# A nanobody against an HMG-CoA reductase from Anaerolineae

A site made mostly of small or nonpolar residues poses a chemical problem: it offers few polar side chains to pair with, so a binder must recognize it largely through shape and exposed backbone. The target here was hydroxymethylglutaryl-CoA reductase from an Anaerolineae bacterium, possibly just one domain of it, and the binder was a nanobody (VHH). Every effect on binding below came from a model's assessment of predicted structures, and neither the structures nor the outcomes were measured.

Target sequence: MSAVPSFLLKKLYLKGSLRNTERGFEFRIKNTLAPGTIVGLASLRVDGREVPLEVVTVAWEGGEARAAEVSPESPLSFGLNVEATLRVEGEQLPAGAHQISLTVVTKEVGKLTIPIADSV

Starting nanobody: QVQLVESGGGLVQAGGSLRLSCAASGFTLSGSHSYWYRQAPGKEREWVAAIIAGDDETRYADSVKGRFTISRDNAKNTVYLQMNSLKPEDTAVYYCNVLKAVNDKYSRQYWGQGTQVTVSA

This is the structural model for those sequences.
């Protein structure tokens, strides 16, 4: 199946947006690729460790959804230039560099993995 | 109705050149993301080159950078891949892929059927 080239996926991450919050951490993405439909979040990995999706919330200006509840029956519309925040509850990130990968399932092109490299 | 047709593949000696074409019908290529992929026998399909909607920025896989050039001719509704300094490891079926917005909510992805490129030593 098709994969979107990695360099385009890297552009979806808003550089500098990775930060700790009182209850965990968050980062932001912006859809600079094409309008799409997210039918699930497959995984979130931080420095090689998988984060349970039950502690992940996806937020945008029109609302929010729990990552674990996104499904083909309850999809997210992700239009061009829409920004979304991924909020993760749990341990804050240690200071320094981190590698994060967010894998979503789209109706249009299937699974996409957004590679994120940034520091807190 | 919507169709992508690749052409221009064939057998060529190492060091030679080929130009692949991907002609679109049923929609316009202007405003789309267009990609070339290739698949060698027994290997997974890999991305080769992209020309991006909007500014027509081009990007290439490291293995072909400096040798291959992607371009689009909107008047002919065709995407090209110019392949120079070909190597035996470039042997593969080459596929054209287009991601095109249908409206502000979703997009469609289209694939051609592929064209064989064989580079002999």
């Amino acid at each position: 199946m098709s994969a979107v080239p990695s360099f385009l996926l890297k552009k979806l991450y808003l550089k500098g947006s990775l930060r700790n919050t009182e209850r965990g951490f968050e980062f932001r993405i912006k859809n600079t690729l094409a309008p799409g439909t997210i039918v699930g979040l497959a995984s979130l990995r931080v420095d090689g460790r998988e984060v349970p999706l039950e502690v992940v919330t996806v937020a945008w200006e029109g609302g929010e959804a729990r990552a674990a509840e996104v499904s083909p029956e309850s999809p997210l519309s992700f239009g061009l230039n829409v920004e979304a925040t991924l909020r993760v509850e749990g341990e804050q990130l240690p200071a320094g560099a981190h590698q994060i990968s967010l894998t979503v399932v789209t109706k249009e092109v299937g699974k996409l993995t957004i590679p994120i490299a940034d520091s807190v | 109705q919507v169709q992508l047709v690749e052409s221009g593949g064939g057998l060529v000696q190492a060091g030679g050149s080929l130009r692949l074409s991907c002609a679109a019908s049923g929609f316009t290529l202007s405003g789309s993301h267009s990609y070339w992929y290739r698949q060698a026998p027994g290997k997974e399909r890999e991305w080769v080159a992209a020309i991006i909607a909007g500014d027509d920025e081009t990007r290439y896989a490291d293995s072909v950078k400096g040798r291959f050039t992607i371009s689009r001719d909107n008047a002919k509704n065709t995407v090209y891949l110019q392949m120079n300094s070909l190597k035996p490891e470039d042997t593969a079926v080459y596929y054209c892929n287009v991601l095109k917005a249908v409206n502000d909510k979703y997009s469609r992805q289209y694939w051609g059927q592929g064209t064989q490129v064989t580079v002999s030593a």

Residues are numbered sequentially along each chain, without an antibody numbering scheme.

The modelled site had two main parts. One was the target's N-terminal stretch and short helix, where binder Y35, W47, A50, I52 and R59 gathered around target P5, F7 and L8. Binder Y37 hydrogen-bonded to the backbone of target A3, and binder E57 paired with target K11. The other was the target's L33–P35 loop, met by binder H33, L99, A101 and S107, with binder Q109 against target V109 nearby. Each round tested a mutation on the incumbent, the best design up to that point.

## CDR2 and CDR1 at the target's helix and loop

In round 1, E57M was a large predicted loss for binding. In CDR2, E57 had formed a salt bridge with K11 on the target's helix, and with methionine there the model could not place the nanobody confidently. Methionine has similar reach but no charge, so the likely cost was leaving the target lysine without its partner, close to the binder's equally positive R59.

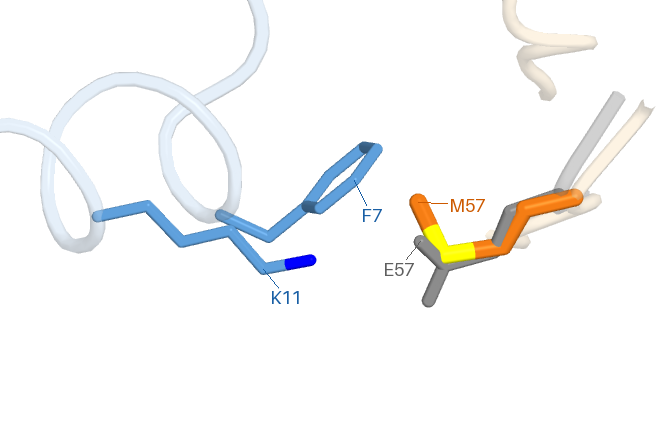
E57M near target F7 and K11, with the old side chain in gray, the new one in orange and target residues in blue. The close-ups each come from a single predicted structure, whose polar contacts are dashed; some don't hold up in repeat predictions, and the text doesn't count them.

Versus the incumbent, H33V in round 2 was predicted to bind far worse. This CDR1 histidine had rested against target L33 and hydrogen-bonded to its backbone, whereas the valine variant had no reliable docking geometry. Valine is shorter and its side chain cannot hydrogen-bond, so it probably gave up both reach and a polar anchor.

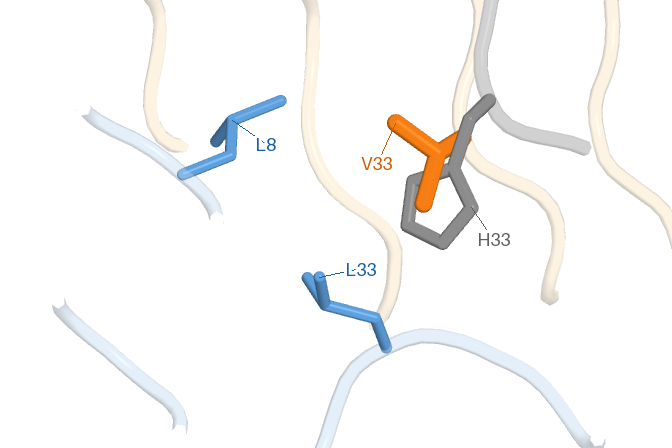
H33V beside target L8 and L33.

## CDR3 along the target's loop

Round 3 put L99D on the binder, and computed affinity fell sharply relative to the incumbent. L99, in CDR3, had lain against target L33 and A34, and no trustworthy complex emerged with aspartate. Burying a carboxylate against nonpolar residues means stripping away its water with little in return, which plausibly added to the cost of losing the leucine's fit.

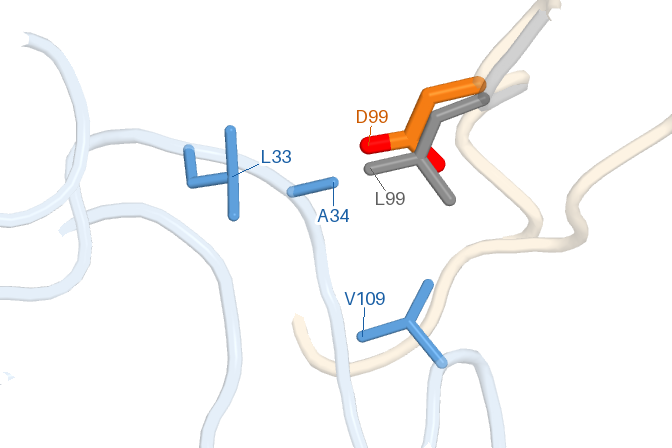
L99D, laid onto the earlier design's pose, with target L33, A34 and V109.

The predicted affinity conferred by S107A in round 4 trailed the incumbent's by a wide margin. Binder S107 had hydrogen-bonded to the backbone of target P35 through both its own backbone and its side chain. Alanine removes only the hydroxyl, yet the binding mode became uncertain, which suggested that this small group helped hold CDR3 against the loop.

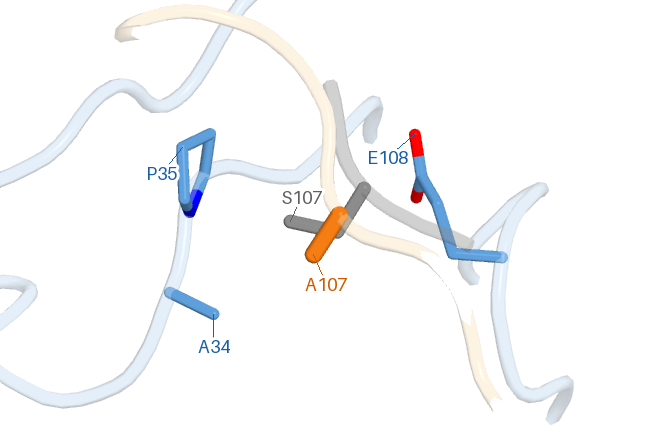
S107A near target A34, P35 and E108.

## CDR1 away from the contact surface

With L29I, in round 5, the nanobody was predicted to bind more strongly. Neither leucine nor isoleucine at this CDR1 position touched the target consistently, so the contacts did not explain the result. An effect on the shape of CDR1 was possible but not shown. L29I was carried forward in the new incumbent.

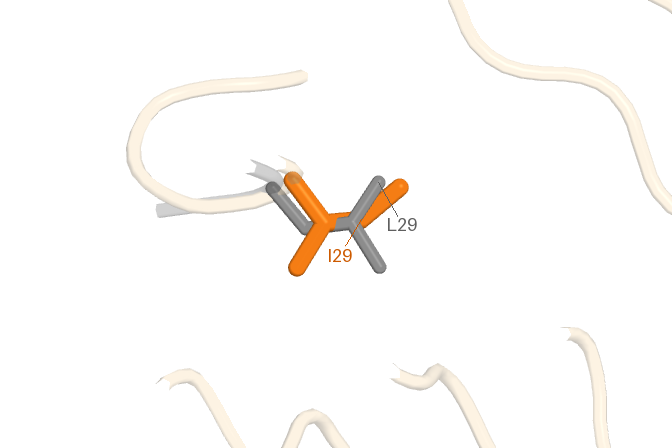
L29I, with no target residue close enough to be drawn.

## The base and flank of CDR3

For L99M in round 6, predicted target affinity was far lower than the incumbent's. The leucine's contacts with target L33 and A34 gave way to an unresolved binding mode. Methionine is also hydrophobic, but it is unbranched and more flexible, so nonpolar character alone appeared to be insufficient here.

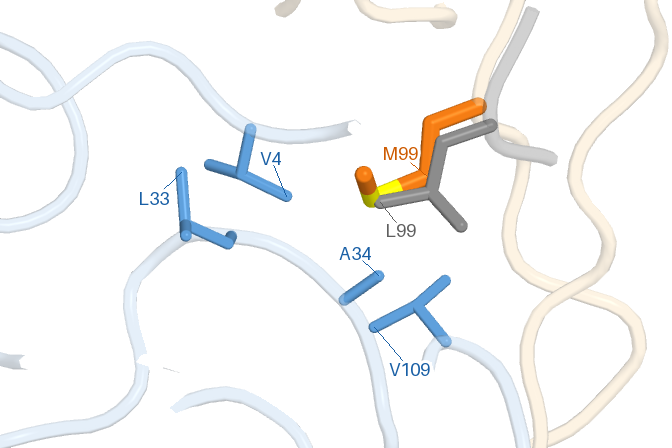
L99M among target V4, L33, A34 and V109.

In round 7, Y106I was a predicted loss for binding. The CDR3 tyrosine had only grazed target P35, G36 and E108, and isoleucine brushed target P35, T37 and E108 just as lightly. Such faint contacts explained little, though trading a flat ring for a β-branched side chain may have altered how CDR3 sat.

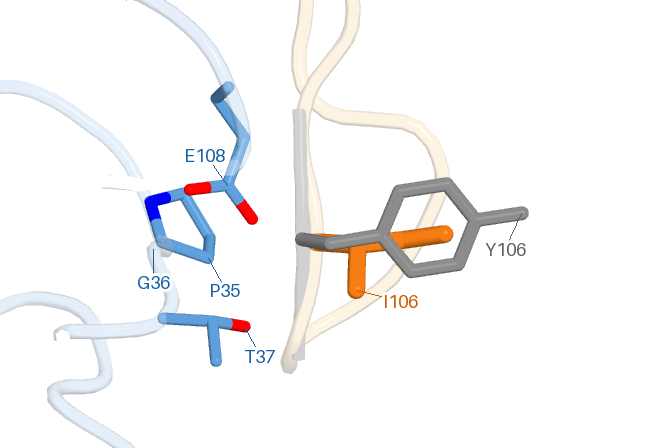
Y106I near target P35, G36, T37 and E108.

Against the incumbent, L99V in round 8 bound much worse in the prediction. Once more the model found no dependable placement for the binder. Valine is a carbon shorter than leucine and branches closer to the backbone, so it probably could not fill the same space against target L33 and A34.

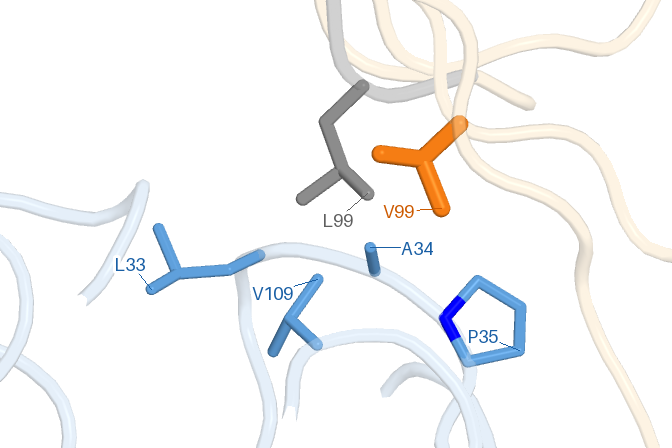
L99V with target L33, A34, P35 and V109.

## CDR2 beside the target's helix

Round 9 introduced R59I, and modelled affinity dropped steeply relative to the incumbent. The CDR2 arginine had lain against target F7, and the isoleucine variant could not be docked with confidence. The starting model had placed R59 near the like-charged target K11, but any relief from removing that charge did not compensate. Arginine's long chain and flat guanidinium may have covered the aromatic ring in a way isoleucine could not.

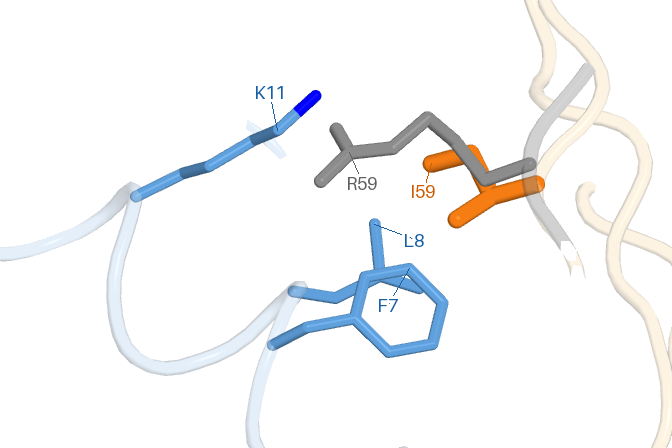
R59I near target F7, L8 and K11.

## CDR3 facing the L33–P35 stretch

The affinity predicted for L99K in round 10 fell far short of the incumbent's. Where leucine had met target L33 and A34, lysine left no credible arrangement of the two proteins. With either charge and two other hydrophobic shapes all faring badly, the simplest inference was that this spot called for leucine's particular size and branching.

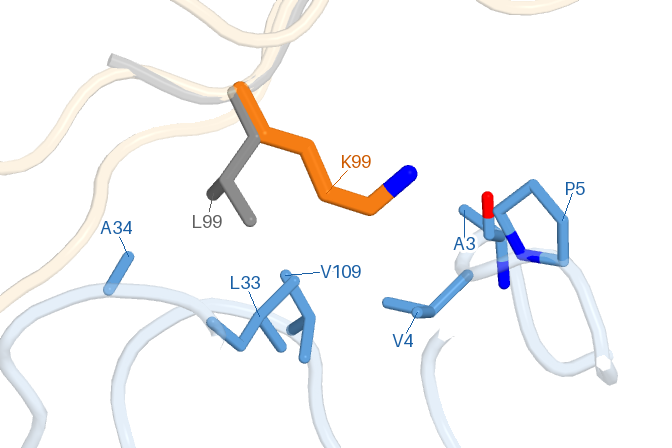
L99K, laid onto the earlier design's pose, with target A3, V4, P5, L33, A34 and V109.

Given S107K in round 11, the binder was expected to hold the target much less strongly. Serine's hydrogen bonds to target P35 were replaced by an uncertain pose. Like alanine, lysine lacks a hydroxyl close to the backbone, which could account for both results, and its bulk may also have crowded the loop.

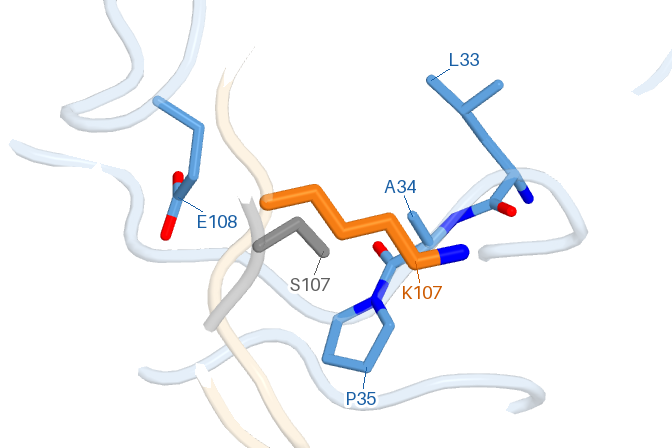
S107K, laid onto the earlier design's pose, with target L33, A34, P35 and E108.

## CDR1 at the target's N-terminal stretch

For Y35F in round 12, computed target affinity was higher than the incumbent's. Phenylalanine kept the CDR1 tyrosine's contacts with target P5 and L8, while binder Y37 lost its nonpolar contact with target A3. The tyrosine hydroxyl had shown no hydrogen bond to the target, so removing it probably spared the cost of burying a polar group in a greasy patch. Y35F joined L29I in the incumbent.

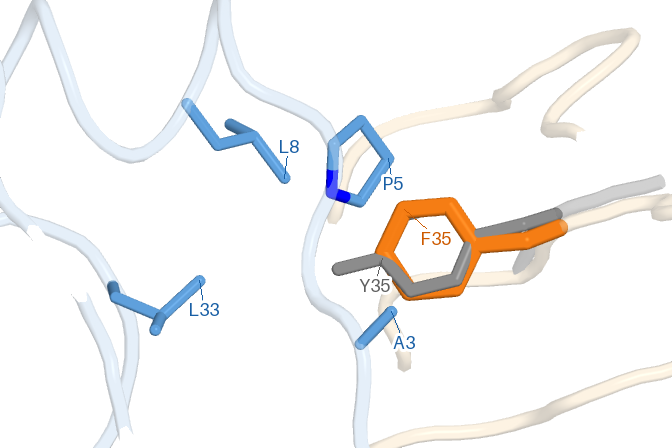
Y35F with target A3, P5, L8 and L33.

## The rim of CDR3

In round 13, Y106F was predicted to be roughly binding-neutral. Phenylalanine still skimmed target P35 and E108, though no longer G36, and binder Y37 regained its contact with target A3. Taken with Y106I, this suggested that the ring mattered more than the hydroxyl. The incumbent kept Y106.

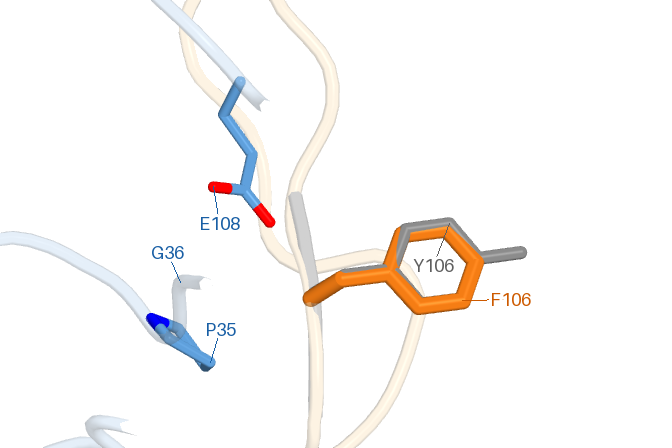
Y106F near target P35, G36 and E108.

Compared with the incumbent, D104W in round 14 was predicted to bind worse. Aspartate and tryptophan both made only glancing contact with target P35 and G79, so the large ring gained no real grip. Meanwhile, the backbone-to-backbone hydrogen bond between binder S107 and target P35 disappeared, hinting that the mutation had shifted CDR3.

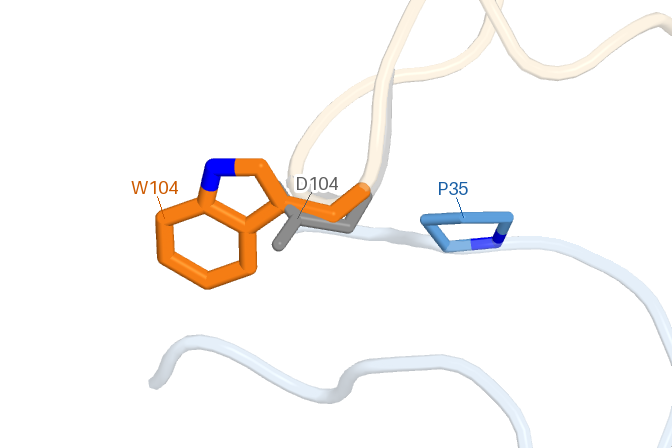
D104W near target P35.

Round 15 placed Q109N on the binder, and predicted affinity rose relative to the incumbent. Asparagine kept the amide and the contact with target V109, while binder framework residue R45 lost a contact with target M1. The shorter side chain may have fitted with less strain, but the contacts gave no clear reason. Q109N was carried forward alongside L29I and Y35F.

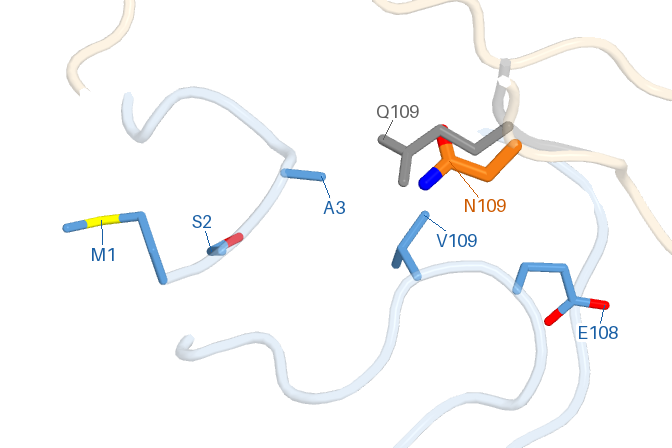
Q109N with target M1, S2, A3, E108 and V109.

## CDR2 over the helix's nonpolar face

The computed affinity conferred by I52F in round 16 lagged far behind the incumbent's. Phenylalanine touched target F7 and L8, as isoleucine had, but binder A50 lost its contact with F7, and the salt bridge from binder E57 to target K11 was gone. The larger ring apparently pushed CDR2 and the helix out of alignment, keeping its own contacts at its neighbors' expense.

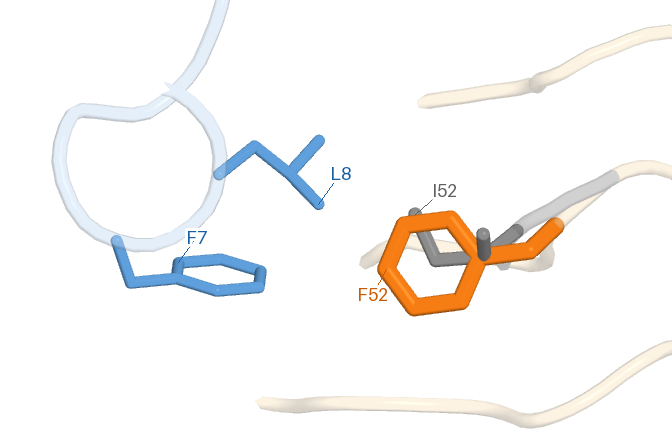
I52F against target F7 and L8.

Mutated by I52L in round 17, the nanobody was predicted to bind about as strongly as the incumbent. Leucine met target F7 and L8 without the losses seen with phenylalanine. Since it has the same volume as isoleucine, size seemed to matter more than branching here. The incumbent retained I52.

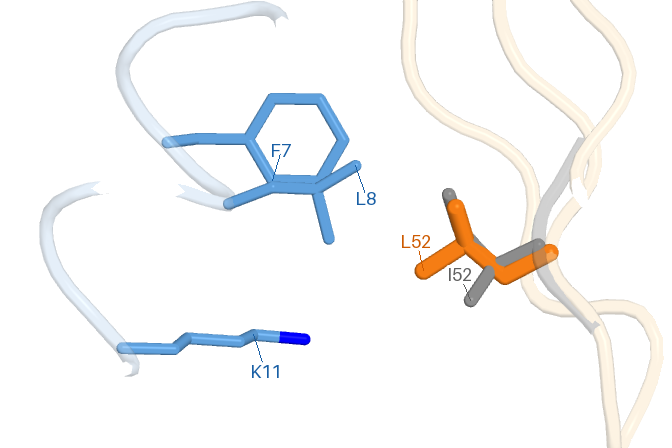
I52L with target F7, L8 and K11.

## The resulting complex

The best design overall carried L29I, Y35F and Q109N. It was predicted to bind far better than the starting nanobody, with a confidently modelled interface.

Final nanobody: QVQLVESGGGLVQAGGSLRLSCAASGFTISGSHSFWYRQAPGKEREWVAAIIAGDDETRYADSVKGRFTISRDNAKNTVYLQMNSLKPEDTAVYYCNVLKAVNDKYSRNYWGQGTQVTVSA

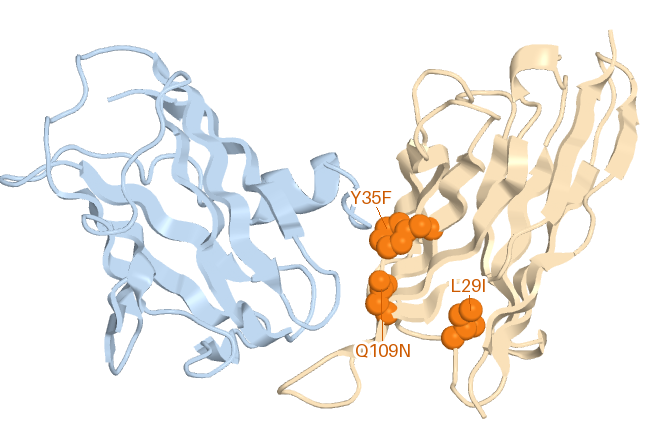
The whole final complex, with the target in pale blue, the binder in pale orange and the side chains that differ from the start as orange spheres.

## What this target wants from a binder

Around target P5, F7 and L8, the predictions favored a close-fitting, largely nonpolar surface. On the binder, that meant phenylalanine over tyrosine at 35, isoleucine or leucine at 52, and arginine over isoleucine at 59, with E57 supplying a negative charge for target K11. Binder Y37, W47 and A50 also contacted this region but were never varied.

Along the target's L33–P35 loop, the predictions favored binder H33 and S107, whose side chains hydrogen-bond to exposed backbone, and leucine specifically at 99. Further out, they preferred an aromatic ring at binder 106, asparagine over glutamine at 109 and, for reasons the contacts did not reveal, isoleucine at 29.

The predictions argued against removing the polar groups that pair with the target, changing the shape or charge of binder L99, and adding large rings at binder 52 or 104. The modelled gains all came from conservative mutations that left the hydrogen bonds and the salt bridge in place.